# A nanobody against ribosomal protein bL17

An arginine at the end of a helix is the landmark of this site on large ribosomal subunit protein bL17 from Lawsonia intracellularis. In the starting design, a 122-residue nanobody, one loop lies against this residue while another hydrogen-bonds to its backbone. All structures and outcomes here are computed, so any effect on binding is a prediction rather than an experimental result.

Target sequence: MRHKNSGKKLNRTPSHRKALFRNMANELIKHGKICTTETKAKELRRIVEPLITLALRNDLHSRRLAFQSMGDHQLVKHLFNNVAPAFVNVPGGYTRITRLALRRKGDCAPMAMIEFTCQKIDEKSI

Starting nanobody: QVQLQESGGGLVQAGGSLRLSCAVSGSDYDIVLVGWYRQAPGKQREFVASINGGGNTYYRDSVKGRFTISRDNAKNTVYLQMNSLKPEDTAVYYCNARMTPKSNPYALNHYWGQGTQVTVSS

Here is the predicted structure of the unmutated complex.
């Protein structure tokens, strides 16, 4: 039986992956779109769409949970006030992943853009 | 285990009022959004109004000022008060709930009611 973090776990740390995806989620929320590898974009969608669910609920508990995940009070405020309202009448699918023609140099990883499907407010800065 | 029970539809003359109810069963769930959609014959289903867990309300432009959505947390019921009804409001009205379990506020589930007919005669 293979453990995710045992037997062969000597070369893995969940905290590094968690920090990577926290930072990527914050960048997506801040800018509305980012470019990354296709694999990372798919994982990022699984992290960001639940954050939008919390923001749609928009009570104190959901703000606390979002801050626990994002770690940035200004970005949580932006998520709740500016990003999430665009999805109130959208029954599903808050992000879109578009595969890019170019590949990342070095390892030739497939690149993609992940972006929000709706924009209610055009933010120039946070 | 979440169930939606809609009520309050019927026939009313133009200018009249109706109040729709959507009772949400499922004691271990929190509301993210509960709202109303409507579908007239031959048309696409359209958003009408919604209320979220924090109490914020959202309305389609054509119903603003005429319709009011509200929530009774003790009864876990969402109401749509429809005033100044027009023949254009004639449709089947569907309750839609987006909810998460209390044990996992990230696991969004979607539920639809069976619909209630609202008919506004001229």
């Amino acid at each position: 039986m293979r453990h995710k973090n045992s037997g062969k776990k000597l070369n893995r740390t969940p905290s590094h992956r968690k920090a990577l995806f926290r930072n990527m989620a914050n960048e997506l929320i801040k800018h509305g779109k980012i470019c990354t590898t296709e694999t990372k974009a798919k994982e990022l969608r699984r992290i960001v769409e639940p954050l939008i669910t919390l923001a749609l609920r928009n009570d104190l508990h959901s703000r606390r949970l979002a801050f626990q995940s994002m770690g940035d009070h200004q970005l949580v405020k932006h998520l709740f006030n500016n990003v999430a309202p665009a999805f109130v009448n959208v029954p599903g699918g808050y992000t879109r992943i578009t595969r890019l023609a170019l590949r990342r140099k070095g390892d030739c990883a497939p690149m993609a853009m992940i972006e929000f499907t709706c924009q209610k407010i055009d933010e120039k800065s946070i | 285990q979440v169930q939606l029970q809609e009520s309050g539809g019927g026939l009313v003359q133009a200018g009249g009022s109706l109040r729709l109810s959507c009772a949400v069963s499922g004691s271990d769930y929190d509301i993210v959004l509960v709202g109303w959609y409507r579908q007239a014959p031959g048309k696409q289903r359209e958003f009408v109004a919604s209320i979220n867990g924090g109490g914020n309300t959202y309305y389609r432009d054509s119903v603003k000022g005429r319709f009011t959505i509200s929530r009774d947390n003790a009864k876990n019921t969402v109401y749509l008060q429809m005033n100044s009804l027009k023949p254009e409001d004639t449709a089947v009205y569907y309750c839609n709930a987006r909810m998460t379990p209390k044990s996992n506020p990230y696991a969004l589930n979607h539920y639809w009611g069976q619909g209630t007919q609202v008919t506004v005669s001229s």

Residues are numbered sequentially along each chain, without an antibody numbering scheme. The arginine is the target's Arg57, and its helix also presents Pro50, Thr53, Leu54 and Leu56. Nearby are the target's Leu65 and a stretch from Phe87 to Tyr94 that passes from helix into loop. The nanobody's CDR1 and CDR2 gather around Leu56 and Arg57, while CDR3 spreads over the rest of the helix and that second stretch. Each trial mutates the current lead, initially the starting design, and is compared with it.

## Lys102→Arg

The first trial, Lys102→Arg in CDR3, ranks about level with the starting design. Neither side chain makes lasting contact with the target, and the mutation keeps the positive charge, so the interface has little reason to respond. Lys102 stays.

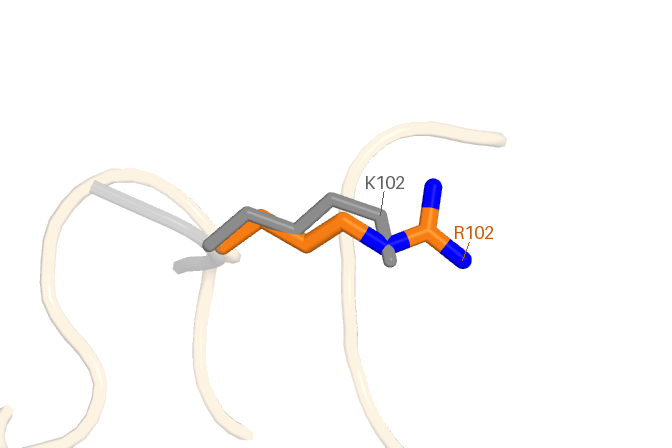
Lys102→Arg, with the old side chain in gray and the new one in orange; target residues are blue in these close-ups, but none is near enough to appear here. Only one of the repeated predictions is pictured each time, with dashes for its possible hydrogen bonds; the discussion ignores those that don't recur across predictions.

## Leu108→Met

Leu108→Met, also in CDR3, scores much the same as the current lead. Leucine rests against the target's Thr53, and the longer, more flexible methionine keeps that contact while reaching the target's Tyr94. Extra nonpolar contact with these hydroxyl-bearing residues apparently adds little, and the mutation is not kept.

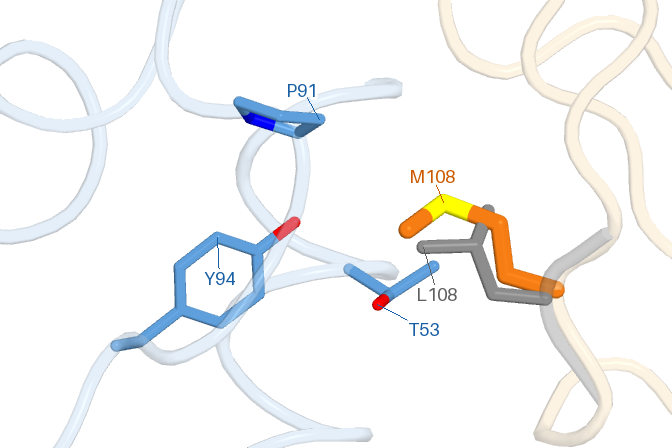
Leu108→Met, shown with the target's Thr53, Pro91 and Tyr94.

## Asp30→Asn

With Asp30→Asn in CDR1, the design ranks better. The aspartate lies against the target's Arg57 and forms a salt bridge with it. Asparagine, nearly the same shape but neutral, keeps the packing and gives up the salt bridge.

The contacts alone do not explain why that helps. One possibility is that the ion pair does not repay the cost of stripping water from a carboxylate, a cost that is smaller for an amide. Asn30 becomes part of the current lead.

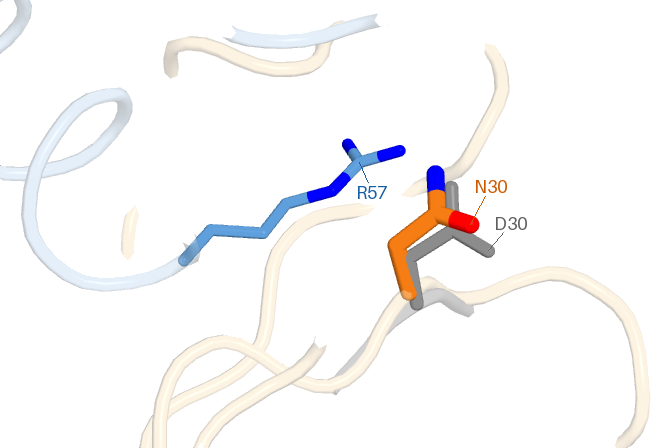
Asp30→Asn beside the target's Arg57.

## Gly53→Ala

Gly53→Ala in CDR2 gives a poorer predicted binder. The glycine makes a backbone-to-backbone hydrogen bond with the target's Arg57. Alanine loses that bond and only grazes Arg57 and Asp59, while the nanobody's Leu33 comes away from the target's Leu56.

Glycine can adopt backbone angles that are costly for other residues, and it lets two main chains approach closely. An added methyl group probably interferes with one or both. The lead keeps Gly53.

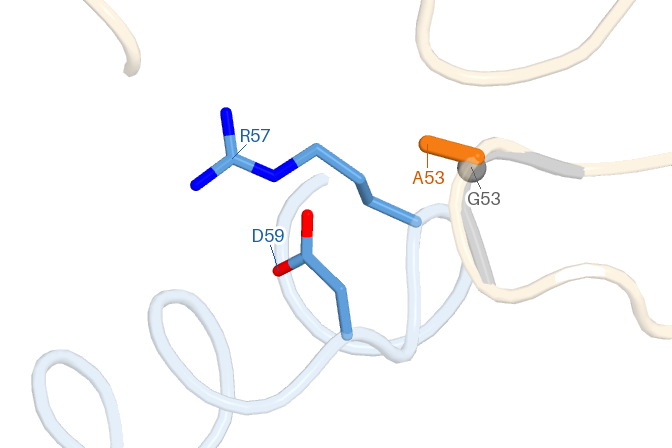
Gly53→Ala, with Arg57 and Asp59 of the target.

## His110→Asp

The ranking hardly moves with His110→Asp in CDR3. In the current lead, the histidine sits against the target's Pro91 and hydrogen-bonds to its backbone, whereas the shorter aspartate merely brushes the proline. Since those interactions go without a clear penalty, they probably contribute little. His110 is retained.

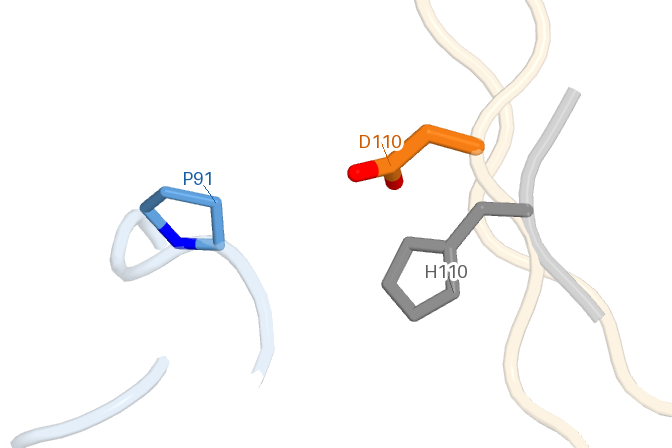
His110→Asp next to the target's Pro91.

## Thr57→Leu

Thr57→Leu, in the nanobody's CDR2, scores above the current lead. Neither threonine nor leucine has a persistent contact with the target, so the interface offers no direct explanation. The position lies between the nanobody's Asn56 and Tyr58, which both touch the target, and an effect on how that segment sits is conceivable. Leu57 is carried forward alongside Asn30.

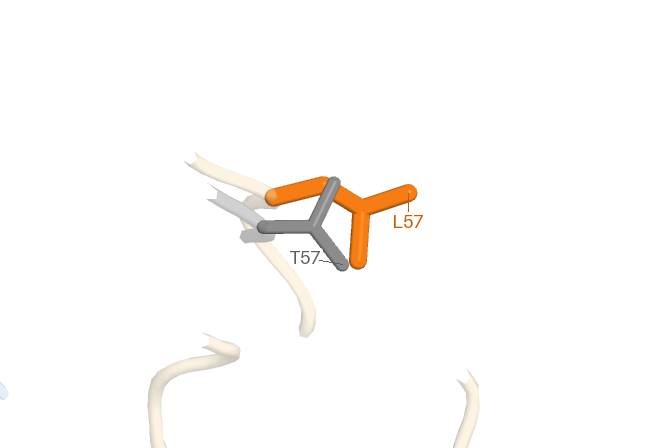
Thr57→Leu, with no target residue close enough to be drawn.

## Gly53→Ala, with Leu57 in place

Tried on the lead that now carries Leu57, Gly53→Ala ranks far worse. This time the alanine does settle against the target's Arg57, but the backbone hydrogen bond is again missing. Side-chain contact seems to be no substitute for the main-chain pairing that glycine allows. With the same direction of effect in both backgrounds, the case for keeping Gly53 is stronger.

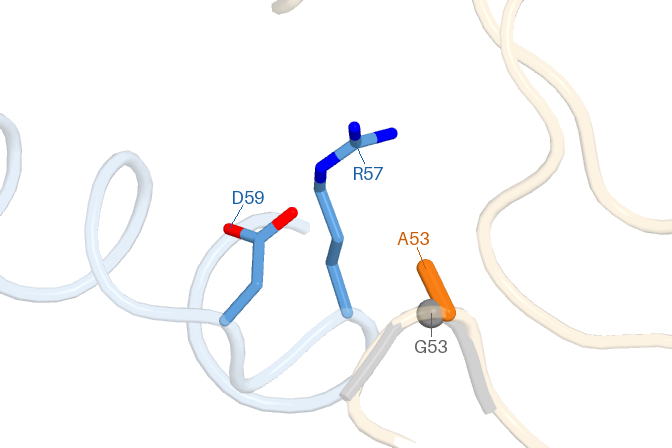
Gly53→Ala in the Leu57 background, shown with the target's Arg57 and Asp59.

## Val32→His

Val32→His in CDR1 scores far below the current lead. Valine nestles against the target's Thr53, Leu56 and Arg57, where a compact, branched hydrocarbon can fit closely to the helix. With histidine, the nanobody cannot be placed reliably on the target, so there are no new contacts to interpret. The likely trouble is a larger, polar ring in a snug space, although this trial cannot separate size from polarity. Val32 stays.

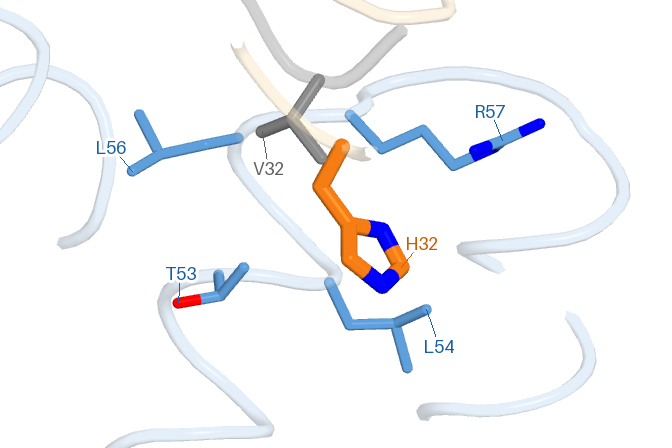
Val32→His, with the target's Thr53, Leu54, Leu56 and Arg57.

## Tyr106→Met

The design ranks worse with Tyr106→Met in CDR3. The tyrosine covers the target's Pro50 and Leu54, which lie about a helical turn apart and form a nonpolar patch. Methionine keeps Pro50 but loses Leu54. It is hydrophobic enough for this surface, but presumably lacks the broad, flat face needed to cover it. The mutation is dropped.

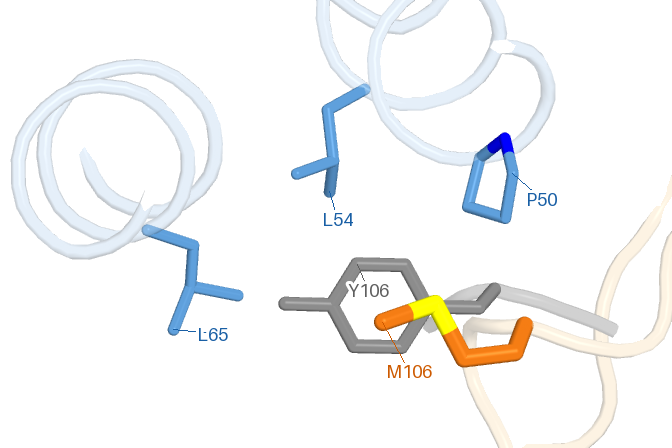
Tyr106→Met, shown with Pro50, Leu54 and Leu65 of the target.

## Tyr106→Ile

Tyr106→Ile also yields a poorer predicted binder than the current lead. Like methionine, isoleucine touches the target's Pro50 and misses Leu54. A flexible chain and a branched one thus give up the same contact, which suggests that the reach and shape of the aromatic ring matter beyond simple hydrophobicity. Tyr106 remains.

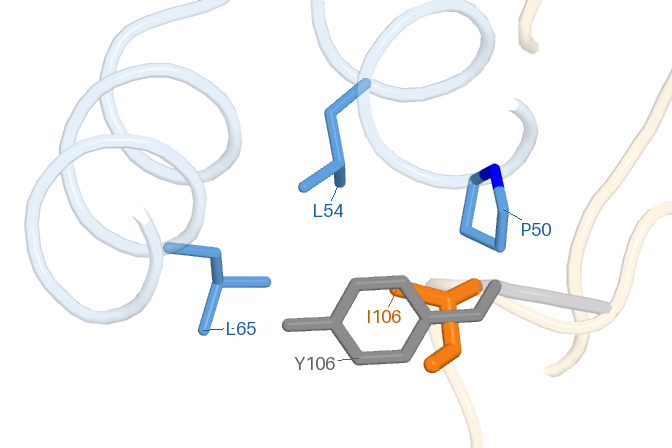
Tyr106→Ile, with the target's Pro50, Leu54 and Leu65.

## Pro105→Leu

One position earlier in CDR3, Pro105→Leu scores below the current lead. Proline leans on the target's Leu65, while leucine, despite being larger, finds no stable contact. The change spreads along the loop: the nanobody's Tyr106 loses the target's Leu54, and its Leu108 loses the target's Thr53.

Because the proline ring restricts the backbone, it may hold this part of CDR3 in a shape that presents its neighbors to the helix. Pro105 is kept.

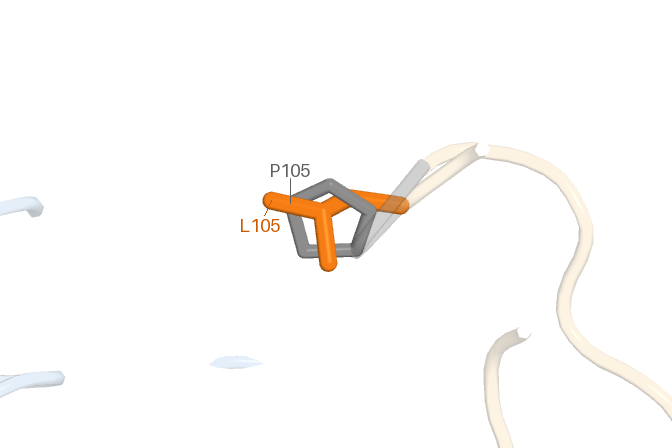
Pro105→Leu, with the old binder laid onto the new pose and no target residue near enough to be drawn.

## Gly54→Ser

Gly54→Ser in CDR2 ranks far worse than the current lead. Like its neighbor Gly53, this glycine hydrogen-bonds through its backbone to the backbone of the target's Arg57. The serine variant has no dependable modelled position on the target, so its contacts cannot be read. Even a small side chain may crowd the main-chain pairing or disfavor the turn that supports it. Gly54 stays.

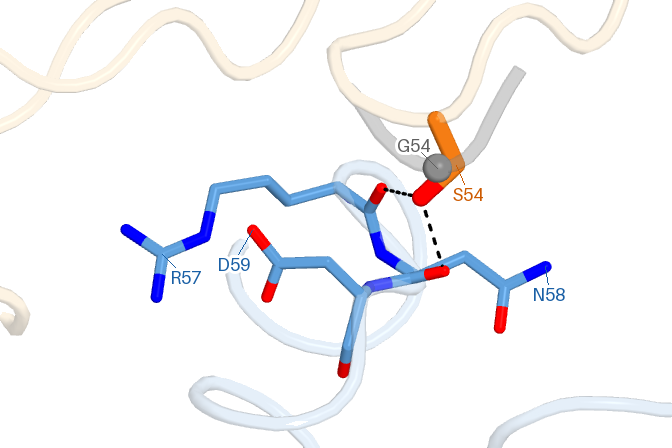
Gly54→Ser, shown with the target's Arg57, Asn58 and Asp59.

## Leu108→Glu

Leu108→Glu makes a better predicted binder. Where leucine simply rests on the target's Thr53, glutamate lies against both Thr53 and Tyr94 and hydrogen-bonds to each. The nanobody's Arg98 also gains contact with the target's Pro91.

The methionine trial is a useful comparison, because methionine touches the same target residues without changing the ranking. The gain therefore probably comes from the carboxylate, which is well suited to accepting hydrogen bonds from threonine and tyrosine hydroxyls. Glu108 joins Asn30 and Leu57 in the current lead.

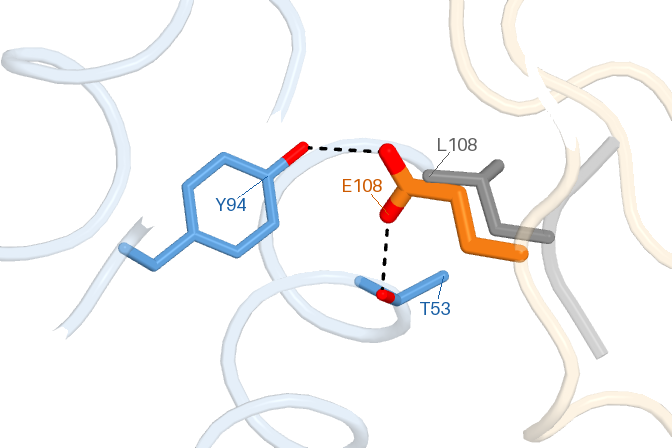
Leu108→Glu, with the target's Thr53 and Tyr94.

## Tyr58→Ile

Tyr58→Ile in CDR2 scores below the current lead. Both side chains rest on the target's Val88, and isoleucine also reaches Ile126 at the end of the target chain. Contacts shift elsewhere too. The nanobody's Tyr37 trades its packing on the target's Asn89 for a hydrogen bond to the Val88 backbone, and its Asn96 meets the target's Pro91. In CDR1, Asn30 and Leu33 lose the target's Arg57 and Leu56, respectively.

The nanobody seems to settle differently without the aromatic ring, and the new contacts apparently do not make up for the loosened hold on the helix. Tyr58 is retained.

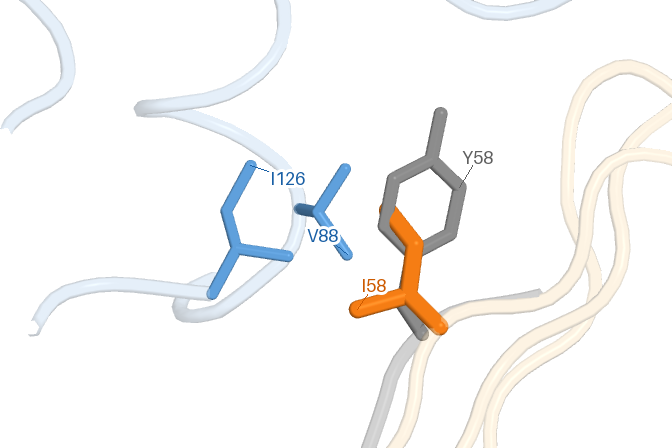
Tyr58→Ile, shown with Val88 and Ile126 of the target.

## Glu108→Trp

With Glu108→Trp, the design is a far poorer predicted binder. Tryptophan still touches and hydrogen-bonds to the target's Thr53, and it reaches Gly92, but it loses both the packing and the hydrogen bond with Tyr94. The nanobody's Tyr37 also parts from the target's Pro91.

Leucine lacks the Tyr94 contact too, so that loss may not be the whole explanation. The bulky indole probably also fits awkwardly between the helix and the loop. The lead keeps Glu108.

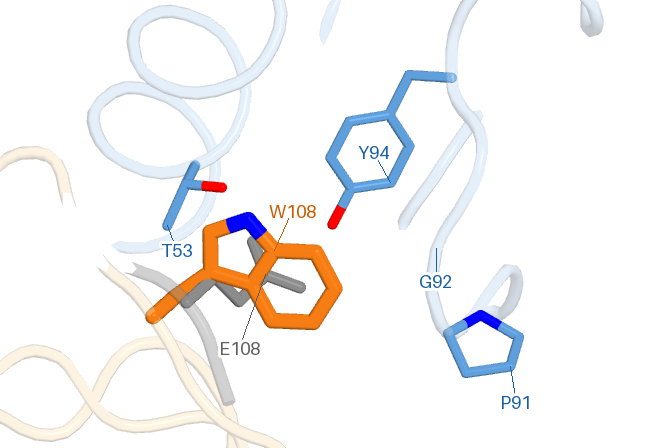
Glu108→Trp, with the target's Thr53, Pro91, Gly92 and Tyr94.

## Leu33→Asn

Leu33→Asn in CDR1 scores far below the current lead. Leucine makes a hydrophobic contact with the target's Leu56, whereas asparagine loses it and only skims Val88. The nanobody's Tyr37, Asn52 and Glu108 also lose their packing on the target's Pro91, Arg57 and Tyr94, respectively. An amide is a poor partner for this nonpolar surface, and the scattered losses suggest that the leucine helps seat the whole interface. Leu33 remains.

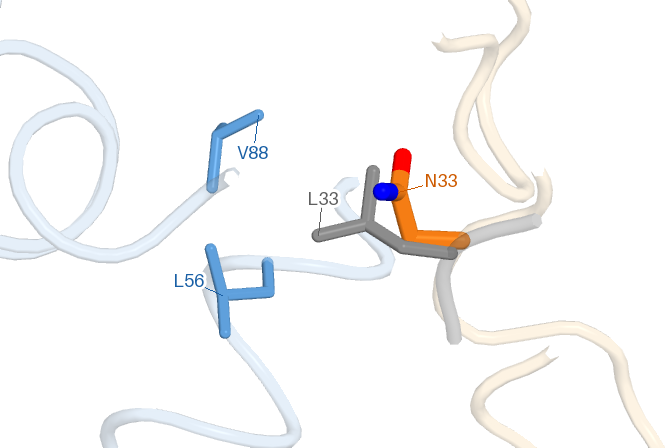
Leu33→Asn beside the target's Leu56 and Val88.

## The final design

The best design overall carries Asp30→Asn + Thr57→Leu + Leu108→Glu. It ranks far better than the starting nanobody, and its interface is predicted with confidence.

Final nanobody: QVQLQESGGGLVQAGGSLRLSCAVSGSDYNIVLVGWYRQAPGKQREFVASINGGGNLYYRDSVKGRFTISRDNAKNTVYLQMNSLKPEDTAVYYCNARMTPKSNPYAENHYWGQGTQVTVSS

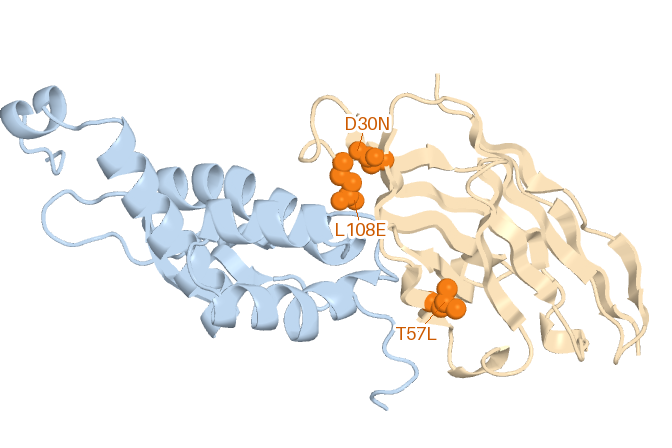
The whole final complex, with the target in pale blue, the nanobody in pale orange and the side chains that differ from the start as orange spheres.

## What this target wants from a binder

At the target's Arg57, the predictions favor close backbone pairing through the nanobody's Gly53 and Gly54, with neutral Asn30 preferred to a salt-bridging aspartate. Along the helix they favor compact, nonpolar Val32 and Leu33 against the target's Leu56, and aromatic Tyr106 over Pro50 and Leu54, preceded by the rigid Pro105.

Toward the target's second stretch, they favor Glu108, which links the hydroxyls of Thr53 and Tyr94, and aromatic Tyr58 on Val88. The nanobody's Arg98 hydrogen-bonds to the backbone of Phe87, Val88 and Val90 and also to Tyr94, though no trial tests its importance. Leucine is preferred at the nanobody's position 57 for reasons the contacts do not reveal, while positions 102 and 110 tolerate the changes tried.

The predictions argue against side chains on the CDR2 glycines, polar replacements at 32 or 33, aliphatic substitutes for the tyrosines at 58 and 106, loss of the proline at 105, and a bulky ring at 108.